Student: The target is a metallopeptidase family protein from unclassified Bacillota, possibly just one domain: MKIDEFSDYVVYVSEKEIPPILLRDLNMGIHVSPKRLEDNEEKDYYIMGEYIQDELGNQVVLYYGSFQYFLEDEPLNIWHKEIMDTIKHELIHHIEAMAGQEDLSFQEDIEVLNRKKSKQKKSRN

The starting minibinder is: MLSKELKAMVARFKKFAEKHPEEFKKLIKFIFKDEDESYDDFFDEIKEEFDLEELEDKDDVIEALDSLQ

In silico complex, binder last:
């Protein structure tokens, strides 16, 4: 899948497949980076996406270079599934972050959730 | 350790579901609408937190969660 096709599918999913209420307070949206992002702690693991919360707001970033390295020549339905699965994972973090803001005891733990994805294994099989 | 983090996350989702039941129902349906094993650990923890461990069928679990207030 080419990066332009990847980006178009991310826009499609964001507009047509994700219930709008789940995007509440995701003010910076879902973005595509061309980078391949290697995990610092686990060799041969790549970060497919991140949920980022900072002073500018909340966003999701998908790393096209990681998808391309992992998926290579896989058919489009496999790419679509992996993109959707990555978006689902990051939205779980977003909703948890919003729920944690209502529970002050977890507010400081939110930043730790965005560094690493443990689901690299599903990308191979 | 990852299990502790997952349990804490799901406990926050239970609190979220009590305050925002429609948002929670839409999240669960969105996450689990496809048949795949990517979210099995998260799904199992949801079942435990909501006392639905006896339900084996994913659609039955989703329906039970959908009937929450």
């Amino acid at each position: 899948m080419k990066i332009d096709e990847f980006s178009d599918y991310v826009v499609y999913v964001s507009e047509k497949e994700i219930p709008p209420i789940l995007l509440r307070d995701l003010n910076m949206g879902i973005h595509v980076s061309p980078k391949r992002l290697e995990d610092n702690e686990e060799k041969d693991y790549y970060i497919m996406g991140e949920y980022i919360q900072d002073e500018l707001g909340n966003q999701v970033v998908l790393y096209y270079g990681s998808f391309q390295y992992f998926l290579e020549d896989e058919p489009l339905n496999i790419w679509h599934k992996e993109i959707m699965d990555t978006i689902k994972h990051e939205l779980i973090h977003h909703i948890e972050a919003m729920a944690g803001q209502e529970d002050l005891s977890f507010q400081e733990d939110i930043e730790v959730l965005n560094r690493k994805k443990s689901k690299q294994k599903k990308s191979r099989n | 350790m990852l299990s502790k983090e997952l349990k804490a996350m799901v406990a926050r989702f239970k609190k979220f579901a009590e305050k925002h039941p429609e948002e929670f129902k839409k999240l669960i349906k969105f996450i689990f609408k496809d048949e795949d094993e990517s979210y099995d650990d998260f799904f199992d923890e949801i079942k435990e937190e909501f006392d639905l461990e006896e339900l084996e069928d994913k659609d039955d679990v989703i329906e039970a969660l959908d009937s929450l207030q």

Tutor: All structures and effects here come from computational predictions assessed at the interface, not from measurements.

Student: Round one is Phe30Lys. The binder's Phe30, in helix 2, rests against target Ile18, Pro19, Leu22, Met84, Lys88 and Leu91, with a backbone hydrogen bond to Lys88. Is the variant predicted to bind less well?

Tutor: Yes, less well, and no reliable pose emerges. A charged lysine probably suits this largely hydrophobic pocket poorly.

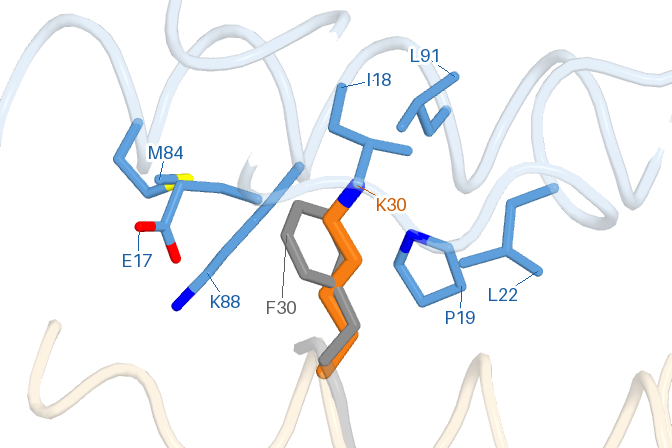
Phe30Lys near target Ile18, Leu22 and Leu91, with the old side chain gray, the new one orange and target residues blue. Dashes in these pictures mark polar contacts in a single prediction; the discussion ignores those that don't recur across predictions.

Student: In helix 1, Arg12 lies against target Glu96 and forms a salt bridge. Would Arg12Val be a step backward?

Tutor: Yes, predicted binding worsens, and placement is uncertain. Valine cannot form that bridge, though this alone doesn't show the bridge is necessary.

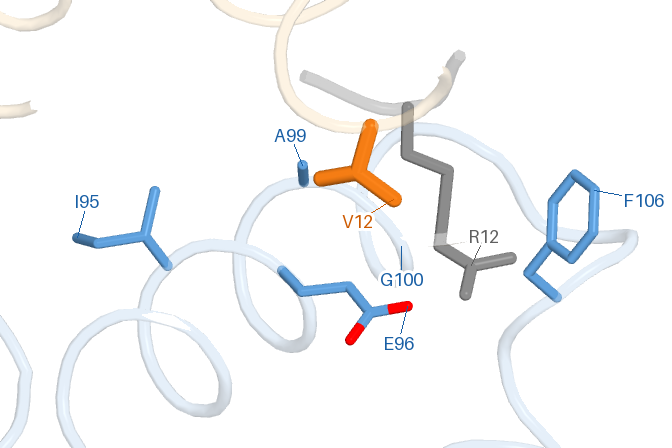
Arg12Val near target Glu96 and Ala99.

Student: Lys26, in helix 2, touches target Pro19. Does Lys26Phe compromise recognition?

Tutor: Yes, modelled recognition suffers. With no dependable pose, I can only suggest that a rigid ring fits worse than flexible lysine.

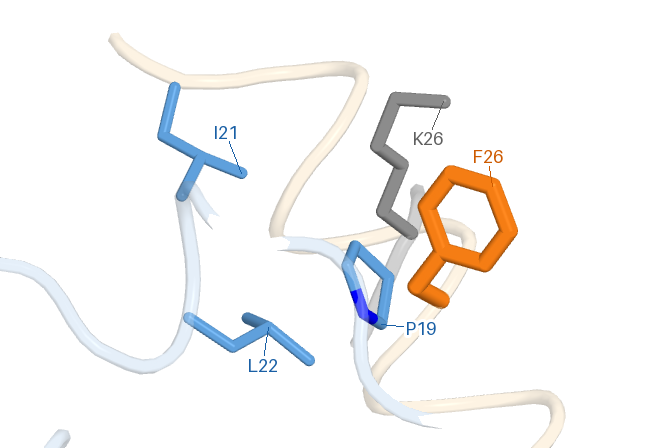
Lys26Phe beside target Pro19 and Ile21.

Student: Loop residue Tyr39 contacts target Asp85, Lys88, His89 and Ile92, hydrogen bonding to the backbone at Asp85 and His89. Would Tyr39His bind less well?

Tutor: No, it is predicted to bind better, and becomes the reference, the design to beat. His39 keeps only the packing against Asp85 and Lys88. Binder Ser38 now leans on Asp85, while Phe30 loses its backbone hydrogen bond. These contacts don't readily explain the gain.

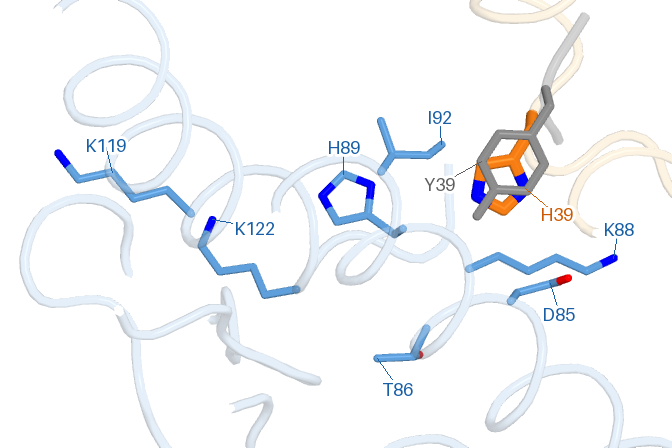
Tyr39His among target Asp85, Lys88, His89 and Ile92.

Student: Arg12 now only grazes target Glu96. Would Arg12Glu set the binder back?

Tutor: Yes, predicted binding worsens sharply, with no trustworthy pose. The new negative charge may be repelled by Glu96.

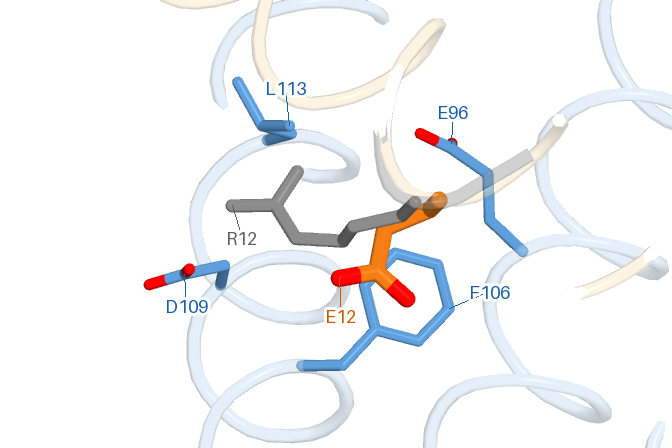
Arg12Glu near target Glu96 and Asp109.

Student: Phe13, in helix 1, sits against target Ile92, Ile95 and Glu96. Does Phe13Asn impair recognition?

Tutor: Yes, in the prediction, and the pose is unresolved. Small, polar asparagine probably cannot cover the two isoleucines as a ring does.

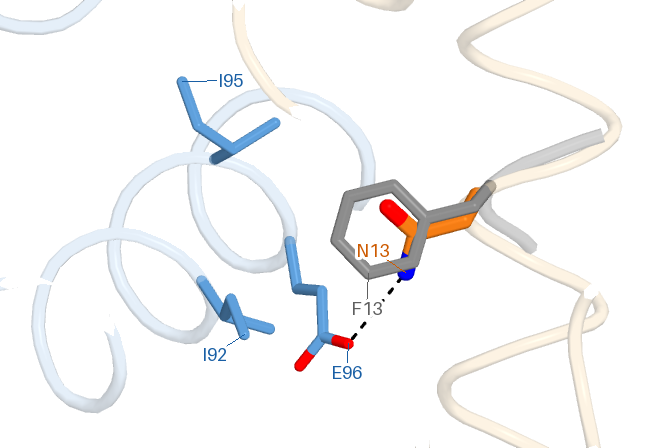
Phe13Asn facing target Ile92, Ile95 and Glu96.

Student: Phe30 still occupies its pocket and now also touches target Glu17. Would Phe30Tyr bind less well than the reference?

Tutor: Yes, far less well by prediction, without a convincing pose. The pocket may lack room or a hydrogen-bonding partner for the added hydroxyl.

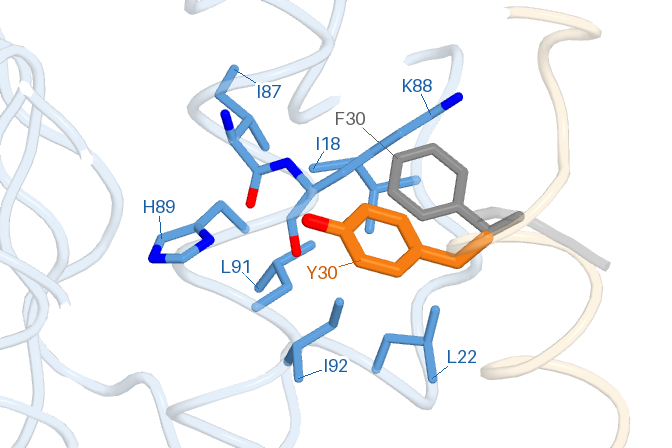
Phe30Tyr near target Ile18, Leu22 and Leu91.

Student: Would Phe30Lys, in the same pocket but with His39 present, be a step backward?

Tutor: Yes, a large one in the model, again with uncertain placement. Burying a charge here seems costly in either background.

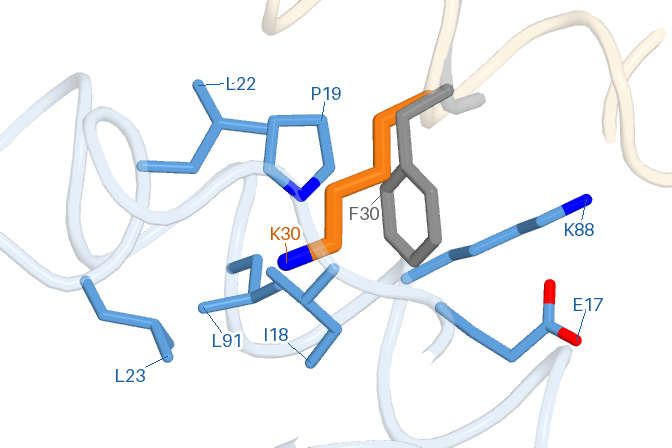
Phe30Lys near target Pro19, Leu22 and Lys88.

Student: Phe30Ile replaces that same ring with another hydrophobic side chain. Is recognition compromised?

Tutor: Yes, severely in the prediction, and no pose is reliable. Together, the three replacements suggest that the pocket needs phenylalanine's size and flat shape as well as its nonpolar character.

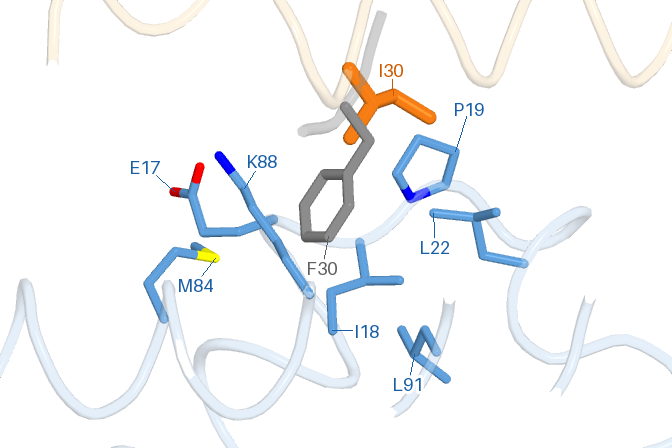
Phe30Ile among target Ile18, Leu22, Met84 and Leu91.

Student: Met9, in helix 1, contacts target Ile92 and Glu96. Would Met9Leu bind less well?

Tutor: Yes, predicted binding is much poorer, and the pose is in doubt. Branched leucine may lack methionine's reach and flexibility.

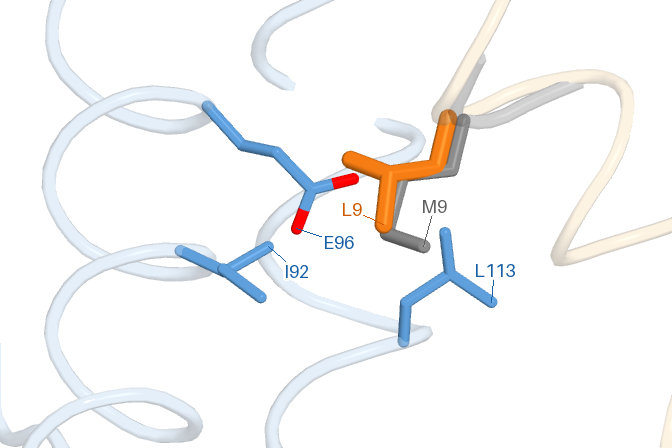
Met9Leu near target Ile92 and Glu96.

Student: Glu23, in helix 2, touches target Ile21 and pairs with target Arg24. Would Glu23Val be a step backward?

Tutor: No, a predicted step forward, and it joins His39 in the reference. Val23 loses the salt bridge but still meets Ile21. Hydrophobic contact there is probably worth more than the charge pair.

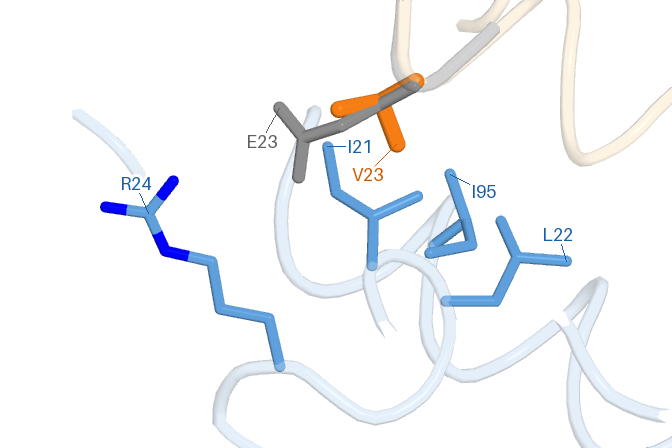
Glu23Val beside target Ile21 and Arg24.

Student: Loop residue Lys33 forms a salt bridge with target Glu17. Does Lys33Phe compromise recognition?

Tutor: Yes, modelled recognition deteriorates greatly, leaving no credible pose. Phenylalanine cannot pair with glutamate, which suggests this bridge matters.

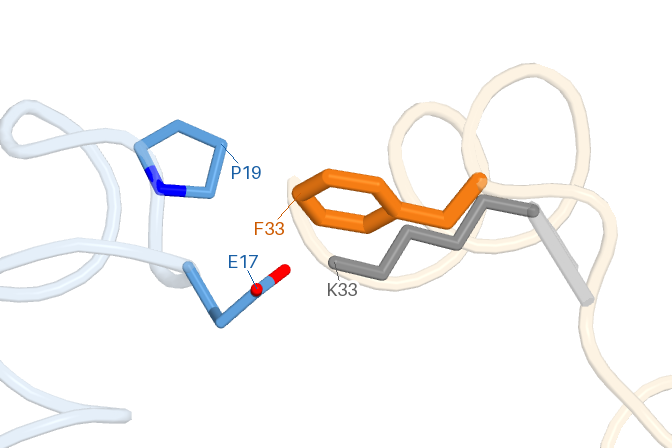
Lys33Phe near target Glu17 and Pro19.

Student: Next is Arg12Thr/Ile31Val. Arg12 again bridges to target Glu96. Ile31, in helix 2, contacts target Lys88 and Ile92, with a backbone hydrogen bond to Lys88. Would this variant bind less well?

Tutor: No, it is expected to bind better, and both mutations stay. Thr12 rests on target Ala99. Val31 keeps the hydrogen bond and Ile92 contact but stops packing against Lys88. The smaller side chains may seat more easily, though neither can be credited alone. The Glu96 bridge appears dispensable here, so its loss may not explain the Arg12Val result.

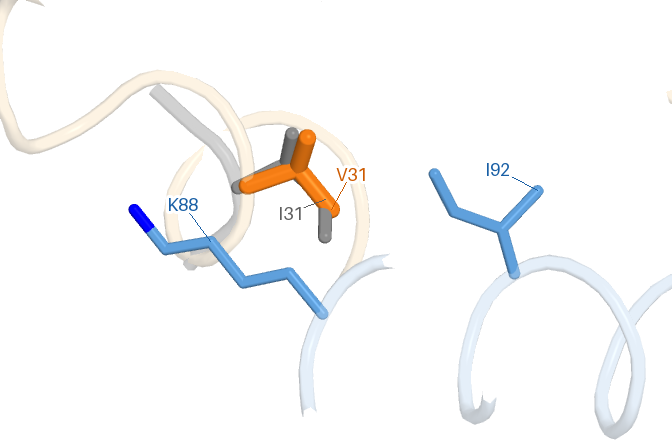
Ile31Val beside target Lys88 and Ile92.

Student: Loop residue Ser38 touches and hydrogen bonds to target Asp85. Would Ser38Ala be a setback?

Tutor: No, a computed advance, so it enters the reference. Ala38 still touches Asp85, without the hydrogen bond. Perhaps that bond gained little over bonding with water, but the contacts don't settle it.

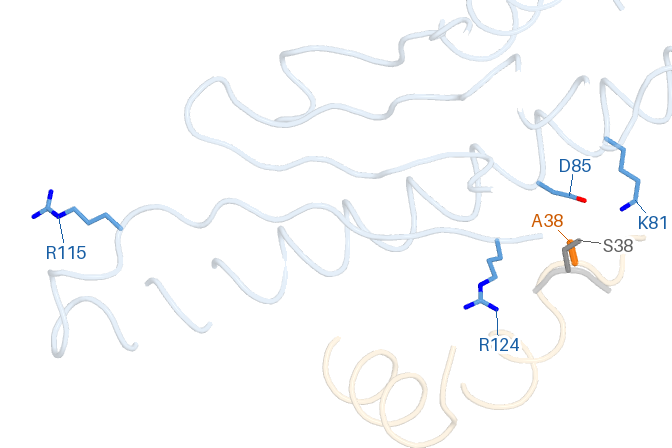
Ser38Ala near target Lys81 and Asp85.

Student: Thr12 rests on target Ala99. Does Thr12Trp harm recognition?

Tutor: Yes, predicted recognition is far worse, with no dependable pose. Tryptophan's broad double ring may crowd the target helix.

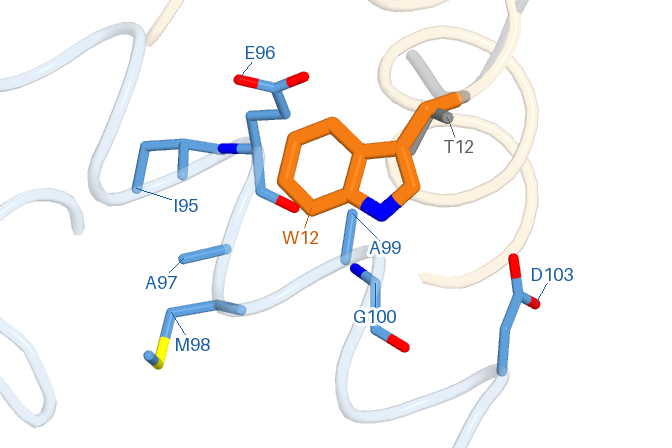
Thr12Trp near target Glu96, Ala99 and Gly100.

Student: Loop residue Asp36 pairs with target Lys88 but lies close to target Asp85, a like charge. Would Asp36Ser bind less well?

Tutor: No, it is predicted to bind better, and is kept. Ser36 hydrogen bonds to Asp85, probably turning repulsion into attraction, while binder Asp34 still pairs with Lys88.

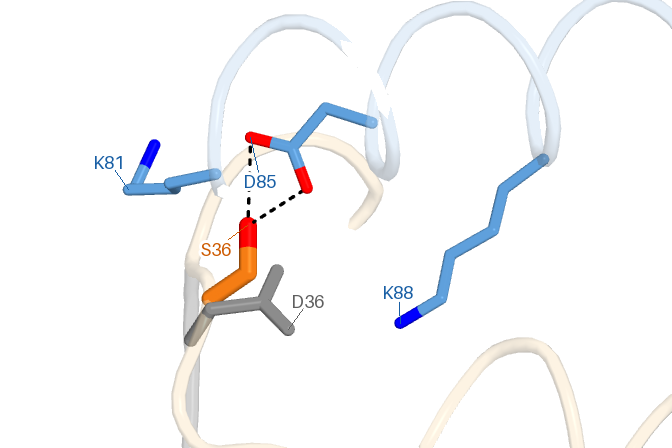
Asp36Ser among target Lys81, Asp85 and Lys88.

Student: Which design comes out best?

Tutor: The one carrying Arg12Thr/Glu23Val/Ile31Val/Asp36Ser/Ser38Ala/Tyr39His, with a confidently modelled interface and far better predicted binding than the start: MLSKELKAMVATFKKFAEKHPEVFKKLIKFVFKDESEAHDDFFDEIKEEFDLEELEDKDDVIEALDSLQ

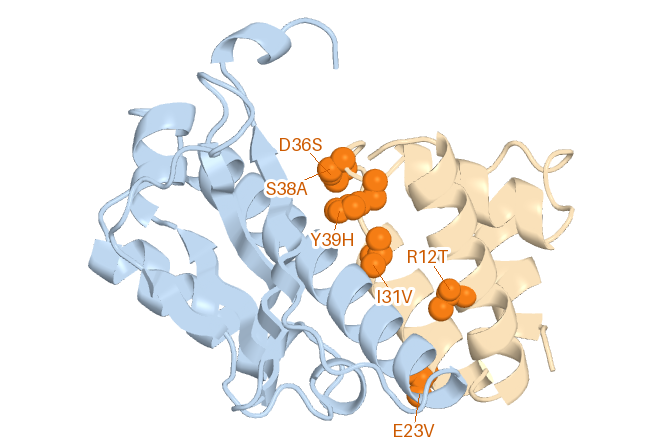
The final complex, with the target pale blue, the binder pale orange and side chains that differ from the start as orange spheres.

Student: So what does this target want from a binder?

Tutor: The predictions favor a closely fitted hydrophobic core: Phe30 in the pocket around target Ile18, Leu22 and Leu91, Phe13 over target Ile92 and Ile95, and Met9 alongside. Binder Phe16, Leu27 and Phe42 add packing, though they are never varied.

Around that core, they favor Val23 against target Ile21, Lys26 by Pro19, Lys33 paired with Glu17, and Thr12 with Val31, tested only together. Near target Asp85, they favor small, neutral Ser36 and Ala38, plus His39, which in the final model recovers the contacts tyrosine made.

They disfavor replacing the core side chains, even with similar ones, putting aromatic rings at binder positions 12, 26 or 33, and placing negative charge at 12 or 36, beside the target's own acidic residues.